# Antibody contacts on the loops of DinB

A tryptophan sits in a surface loop of the damage-inducible protein DinB from Flavobacteriaceae. It belongs to an antibody-facing site that also includes a hydrophobic patch, lysines and a serine-threonine turn. All structures here were modeled, and the binding outcomes are predictions drawn from those models, not measurements.

Target sequence: METTDFFKDAFEYTYHFNQKLIQLFENEKEAIPEKSIQLLNHLINAQQIWNERILGEKPSIAVWEIRSLQTLKHSNQHNYNQSLSILKTIDLSRKIEYKNSTGSSFSNSVQEILFHIINHATYHRAQIATDLKTNGINPINTDYIFYKRK

Starting antibody Fv: VH: EVQLVESGGGLVQPGGSLRLSCAASGFTLSFDAMNWVRQAPGKGLEWVGEITNEFDGGTTHYAESVKGRFTISRDDSKNSLYLQMNSLKTEDTAVYYCARRNYEKYADGKYGYGMDPWGQGTTVTVSS VL: DIVMTQTPLSLSVTPGQPASISCKSSQSLVSKDGTNDLNWVLQKPGQSPQRLIYENTVLASGVPDRFSGSGSGTDFTLKISRVEAEDVGVYYCMQIYNLTTFGQGTKLEIK

Here is the predicted structure of the unmutated complex.
């Protein structure tokens, strides 16, 4: 129960800052560097793929695929809803077997995968912030504690 | 257009070393799983090894016949894949191809893994 | 390792006649989503390999519909309904279920 509440909060945080980054990219348009475009797509695509792996579904996108900002906005919302549904309906200790891009097999718990989604998105948002700053664009502060200060 | 171009092949004595390169254009090499495949004269294709994409940690796997002697790496700044071959044997004589394993949308709208593109190959001859 | 076994290793075919190549794997290639992780590649004389069929049944772009793939699990078949001169080359099945393994190849020649 406390673990579920923590994950719910962490996914709300992830959704919130992903949407803020999508809005920043919509406002800055052509000024956004290619690496930042690739990374934002990647972190949103990765959550979709991990949710699909938990659900036993074939990935419906390639992890580095470039999609429109409007598609990313819808995908971010869908990913959030799907991660919350998983959190609510699937035993966190369940082992998920999956294959990587080369066919090698791995096994991880649902809890490990859900944390990876949160951690992975945070990691790549930090890379985006660095890339934006290097290219003269003022990055959004995506630190979790600022989200909690309201 | 996506392309792969191998280089660095040549003649080398048994026990020697050689480093092959594979230059990628039209895509970011570290975003895809990359493979080395070889073909001995008059023989079929033999998988040599792979390096996974960044999403999967960039880890390497090798065929048993080359494990411990060959090392796959990449250099993101040059968008290039490498095969370091040590302790070469006459059995390592082959044309060496690099190939991309990618997950992409096909004409039916569904996604799947293919191995495309393939490079033109570079020839390694191990002979005394 | 997953072992891939092709038969025959050589075919000689009169133009316009059908051809069939069998590929057997040492274990099932069916993923949990129901797809078969088997591809076919073609190496034409003097060329590097090129993709032909992915997931057992889906033709790569530009591949004529006289090619088809069938089977499932451990037994797969590539068929050419009417062989043409441009079909000459070596056909390999390739499993991508766990890492990558090729069959021995089937050399197709014109009589």
């Amino acid at each position: 129960m406390e673990t579920t509440d923590f994950f719910k909060d962490a996914f709300e945080y992830t959704y919130h800052f992903n949407q803020k980054l999508i809005q920043l990219f919509e406002n800055e348009k052509e000024a956004i560097p290619e690496k930042s475009i690739q990374l934002l797509n990647h972190l949103i695509n990765a959550q979709q793929i991990w949710n699909e792996r938990i659900l036993g579904e074939k990935p419906s996108i390639a992890v580095w695929e470039i999609r429109s900002l409007q598609t990313l906005k819808h995908s971010n919302q869908h990913n959030y809803n799907q991660s919350l549904s998983i959190l609510k309906t699937i035993d966190l200790s369940r082992k998920i077997e999956y294959k990587n891009s080369t066919g090698s097999s791995f096994s991880n718990s649902v809890q490990e995968i859900l944390f990876h989604i949160i951690n992975h998105a945070t990691y790549h948002r930090a890379q985006i912030a660095t890339d934006l700053k290097t290219n003269g664009i003022n990055p959004i502060n995506t630190d979790y504690i600022f989200y909690k200060r309201k | 257009e996506v392309q792969l171009v191998e280089s660095g092949g040549g003649l080398v004595q048994p026990g020697g070393s050689l480093r092959l390169s594979c230059a990628a254009s039209g895509f970011t090499l570290s975003f895809d799983a990359m493979n080395w495949v070889r073909q001995a004269p008059g023989k079929g294709l033999e998988w040599v090894g792979e390096i996974t994409n960044e999403f999967d940690g960039g880890t390497t796997h090798y065929a048993e016949s080359v494990k411990g002697r060959f090392t796959i790496s990449r250099d993101d700044s040059k968008n290039s894949l490498y095969l370091q071959m040590n302790s070469l044997k006459t059995e390592d004589t082959a044309v060496y191809y690099c190939a991309r394993r990618n997950y992409e949308k096909y004409a039916d709208g569904k996604y799947g893994y293919g191995m495309d593109p393939w490079g033109q190959g570079t020839t390694v001859t191990v002979s005394s | 390792d997953i072992v891939m076994t092709q038969t025959p290793l050589s075919l000689s075919v009169t133009p316009g006649q059908p051809a069939s190549i069998s590929c057997k794997s040492s274990q099932s290639l069916v993923s949990k989503d129901g797809t078969n992780d088997l591809n076919w590649v073609l190496q034409k004389p003097g060329q590097s390999p090129q993709r032909l069929i992915y997931e057992n049944t889906v033709l790569a772009s530009g591949v004529p519909d006289r090619f088809s793939g069938s089977g499932s699990g451990t037994d797969f078949t590539l068929k050419i309904s009417r062989v043409e001169a441009e079909d000459v080359g070596v056909y390999y099945c390739m499993q991508i279920y766990n890492l990558t393994t090729f069959g021995q190849g089937t050399k197709l020649e014109i009589k």

Heavy- and light-chain residues carry the prefixes H: and L:, target residues have none, and numbering is sequential along each chain. Each mutant was built on and compared with the best design so far, called the reference.

## The loop around Lys58 and Pro59

For this binder, H:Tyr103Leu was predicted to hinder binding severely. The tyrosine, in CDR-H3, had rested against Lys58, Pro59, Ile61 and Ala62 and hydrogen-bonded to the Pro59 backbone. Leucine lacks both the broad ring and the hydroxyl, a plausible cause, although the mutant gave no reliable pose.

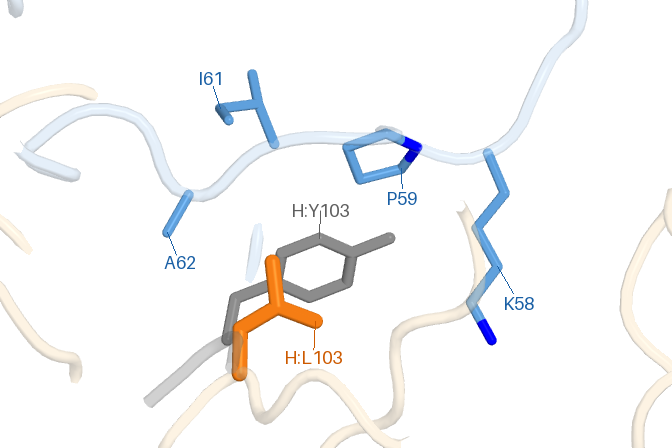
H:Tyr103Leu beside Lys58, Pro59, Ile61 and Ala62, with the old side chain gray, the new one orange and target residues blue. Only one of the repeated predictions is pictured each time, with dashes for its possible hydrogen bonds; some don't hold up in repeat predictions, and the text doesn't count them.

The likely effect of H:Asp56Thr with H:Tyr103Gln was much weaker predicted binding. The CDR-H2 aspartate had touched Asn100 and hydrogen-bonded to Ser101 through both backbone and side chain. This mutant gave up a carboxylate and an aromatic ring at once and could not be placed confidently, so the blame cannot be divided.

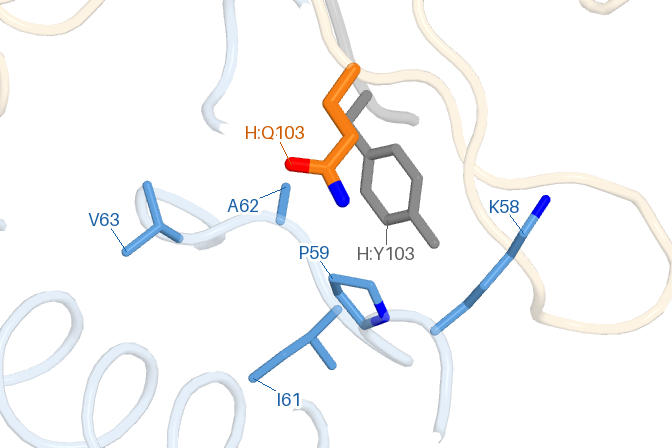
H:Tyr103Gln beside Lys58, Pro59, Ile61, Ala62 and Val63.

The L:Asp33Leu mutant was predicted to associate about as readily as the reference and was not kept. The CDR-L1 aspartate had leaned on Lys58, whereas leucine met Glu97 and Lys99 in a shifted pose. Among other changes, H:Phe31 left Trp64 for Ser60, Ile61 and Ala62, so gains may have offset losses.

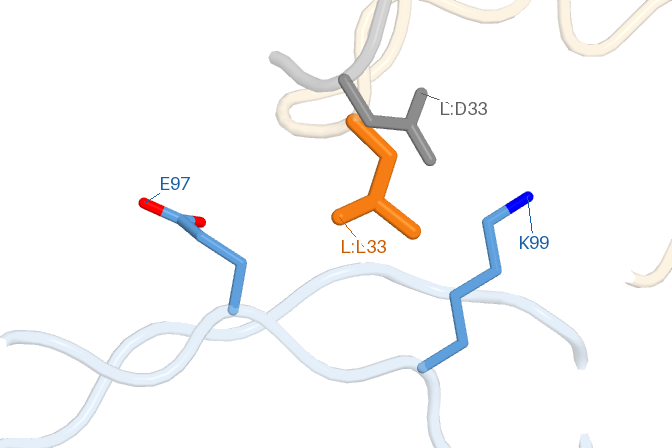
L:Asp33Leu near Glu97 and Lys99, with the old binder laid onto the new pose.

At the same position, L:Asp33Thr was computed to hinder binding. Losing a negative charge near Lys58 cannot be the whole story, since leucine had lost it too. Without a dependable pose, the difference remained unexplained.

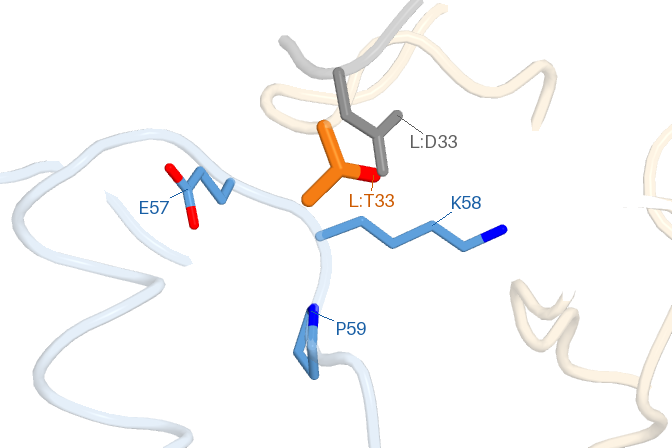
L:Asp33Thr laid onto the earlier pose, near Glu57, Lys58 and Pro59.

## Trp64 and the neighboring helical surface

The expected effect of H:Thr28Leu with H:Phe31Asn, both in CDR-H1, was weaker binding. The threonine had only grazed Gln38, while the phenylalanine had lain against Gln38 and Trp64. Removing that ring may have been the cost, but the pose was uncertain and neither mutation was tested alone.

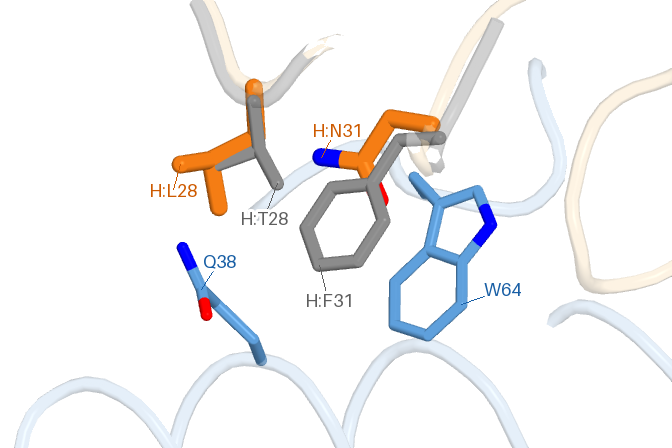
H:Thr28Leu and H:Phe31Asn laid onto the earlier pose, near Gln38 and Trp64.

The mutant combining H:Phe31His and H:Glu54Asp was predicted to associate more readily and became the reference. Histidine gave up Gln38 but kept a ring against Trp64. In CDR-H2, the glutamate had hardly met Trp64, whereas the shorter aspartate nestled against it and formed a hydrogen bond. Tryptophan offers both a flat face and an NH donor, which may explain why the pair suited it.

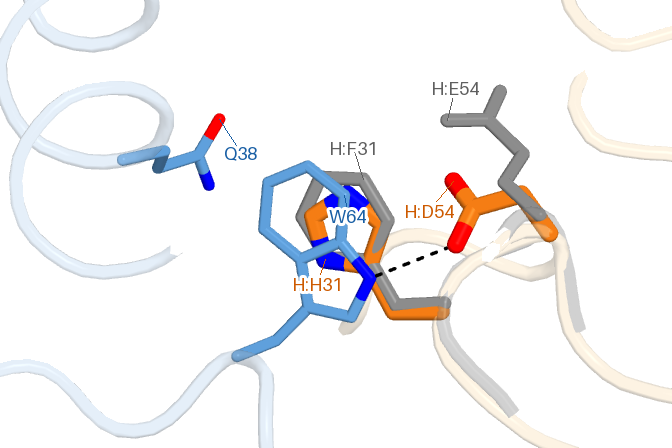
H:Phe31His and H:Glu54Asp beside Gln38 and Trp64.

For this binder, H:Phe55Arg was predicted to hinder binding greatly. The CDR-H2 phenylalanine had covered His42, Ala46, Ile49, Trp50 and Val63. No trustworthy pose emerged, but a flexible, charged side chain probably matched this largely hydrophobic patch poorly.

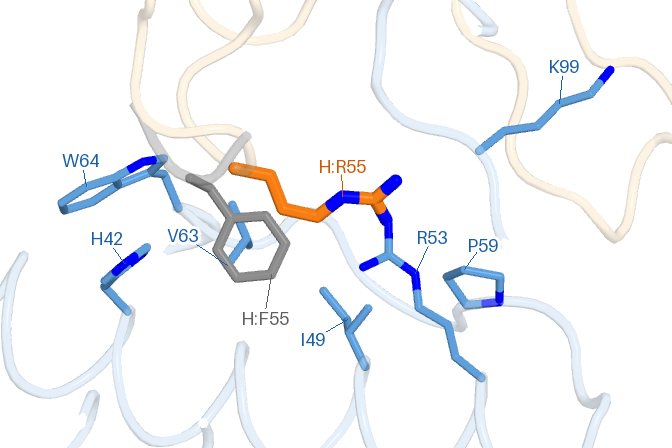
H:Phe55Arg with target residues including His42, Ile49, Arg53 and Val63.

## The turn at Ser101 and Thr102

The likely effect of H:Thr52His, in CDR-H2, was weaker modeled binding. Threonine had sat against Thr102, while histidine only brushed Asn100, Thr102 and Ser104. The pose shifted, making some new contacts but breaking the hydrogen bonds from H:Glu50 to Thr102 and from H:Asp54 to Trp64. The ring was perhaps too bulky here.

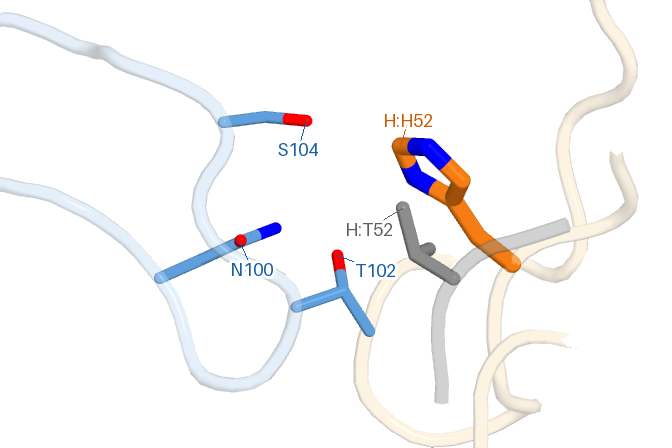
H:Thr52His beside Asn100, Thr102 and Ser104.

The H:Thr52Asn mutant was predicted to associate more readily than the reference and replaced it. Asparagine stayed against Thr102 and added hydrogen bonds to it and to Ser101. H:Asn53 and H:Tyr113 also gained bonds to Ser101, the latter to its backbone. A compact amide, able to donate and accept hydrogen bonds, seemed to suit this hydroxyl-bearing turn.

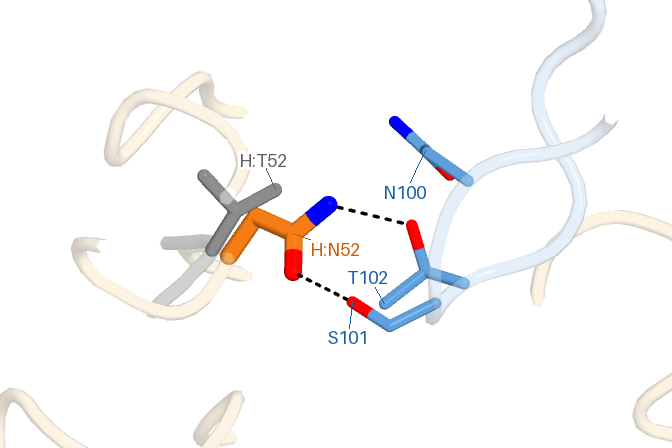
H:Thr52Asn beside Asn100, Ser101 and Thr102.

In CDR-L3, L:Tyr97His was computed to hinder binding. The tyrosine had hydrogen-bonded to Lys99 through its own backbone, whereas histidine merely skimmed Lys99, Thr102 and Gly103. Histidine has the same backbone atoms, so the tyrosine side chain may have helped position them.

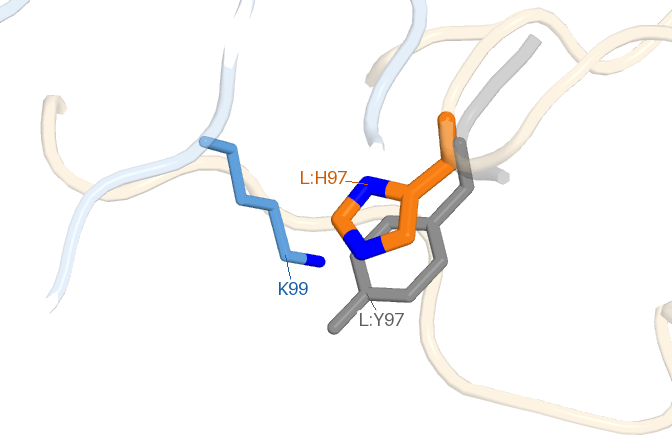
L:Tyr97His beside Lys99.

The expected effect of H:Arg101Gln with H:Tyr103Leu, both in CDR-H3, was far weaker binding. Glutamine preserved the arginine's bond to the Ser101 backbone and its contact with Thr102. Leucine still touched Pro59 and Ala62 but lost Lys58, Ile61 and the Pro59 hydrogen bond. H:Tyr111 and H:Tyr113 also lost bonds, although L:Asp37 gained a salt bridge to Lys58. Given its earlier result alone, leucine was the likelier culprit.

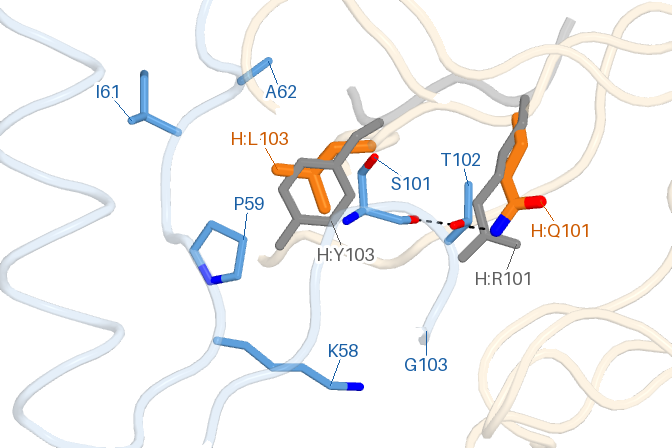
H:Arg101Gln and H:Tyr103Leu with target residues including Lys58, Pro59, Ser101 and Thr102.

The mutant carrying H:His31Phe and H:Asn52Leu was predicted to associate far less readily than the reference. The restored phenylalanine kept Trp64 and regained Gln38. Leucine touched Thr102 but could not make the asparagine's hydrogen bonds, and H:Glu50, H:Asn53 and H:Asp54 lost bonds too. The pair appeared to disrupt a connected polar network.

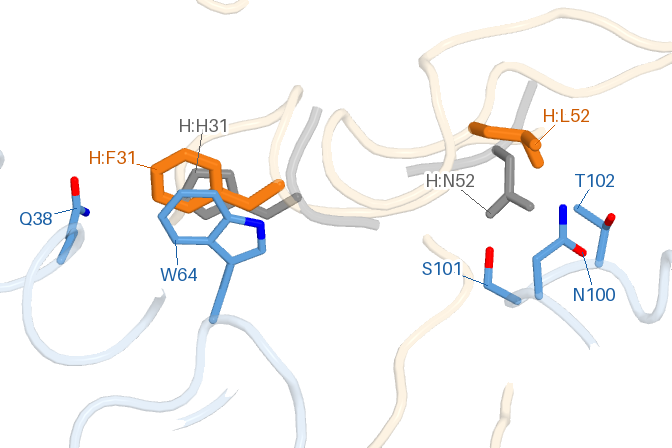
H:His31Phe and H:Asn52Leu with Gln38, Trp64, Asn100, Ser101 and Thr102.

## CDR-L1 and the target's lysines

For this binder, L:Lys32His was predicted to hinder binding sharply. The residue itself only traded a glancing contact with Glu97 for one with Lys99, which explains little. The cost may have been indirect, as L:Asp33 lost the salt bridge it had by then with Lys58, and H:Tyr113 lost its bond to the Ser101 backbone.

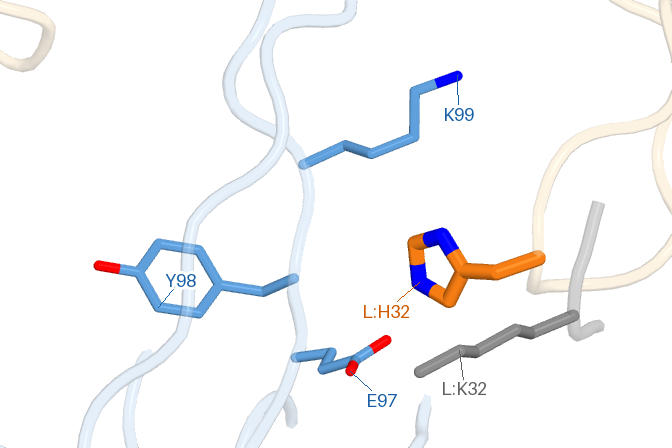
L:Lys32His beside Glu97, Tyr98 and Lys99.

The likely effect of L:Ser31Glu was stronger predicted binding, and it was kept. Serine had made no lasting target contact, while the longer, negatively charged glutamate formed a salt bridge with Lys99. L:Lys32 also gained a hydrogen bond to the Gly56 backbone. Together these apparently outweighed the loss of the bond between H:Asn52 and Ser101.

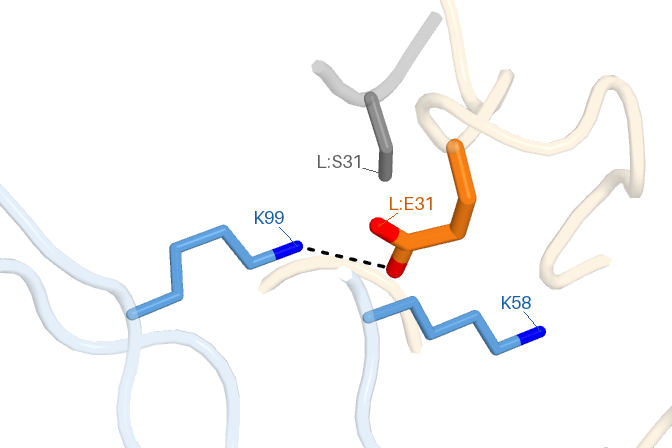
L:Ser31Glu with Lys58 and Lys99.

## The whole interface

The best design carried H:Phe31His, H:Thr52Asn, H:Glu54Asp and L:Ser31Glu. It was predicted to bind far better than the starting antibody, with a confidently modeled interface.

Final sequence: VH: EVQLVESGGGLVQPGGSLRLSCAASGFTLSHDAMNWVRQAPGKGLEWVGEINNDFDGGTTHYAESVKGRFTISRDDSKNSLYLQMNSLKTEDTAVYYCARRNYEKYADGKYGYGMDPWGQGTTVTVSS VL: DIVMTQTPLSLSVTPGQPASISCKSSQSLVEKDGTNDLNWVLQKPGQSPQRLIYENTVLASGVPDRFSGSGSGTDFTLKISRVEAEDVGVYYCMQIYNLTTFGQGTKLEIK

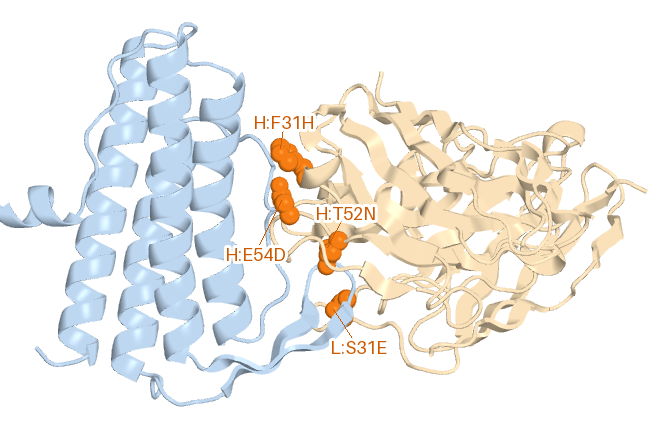
The final complex, with the target pale blue, the binder pale orange and side chains that differ from the start as orange spheres.

The predictions favored aromatic anchors, with H:Phe55 on the hydrophobic patch and H:Tyr103 along the Pro59 loop. At Trp64, they preferred a ring and a short carboxylate together, H:His31 and H:Asp54. At Ser101 and Thr102, they favored the compact amide of H:Asn52 within a polar network including H:Glu50, H:Asn53 and H:Asp56. The lysines had acidic partners, L:Glu31 for Lys99 and, on less clear evidence, L:Asp33 for Lys58.

The models argued against arginine on the hydrophobic patch, leucine in place of H:Tyr103, bulky or purely hydrophobic replacements for H:Asn52, and histidine in place of L:Lys32 or L:Tyr97.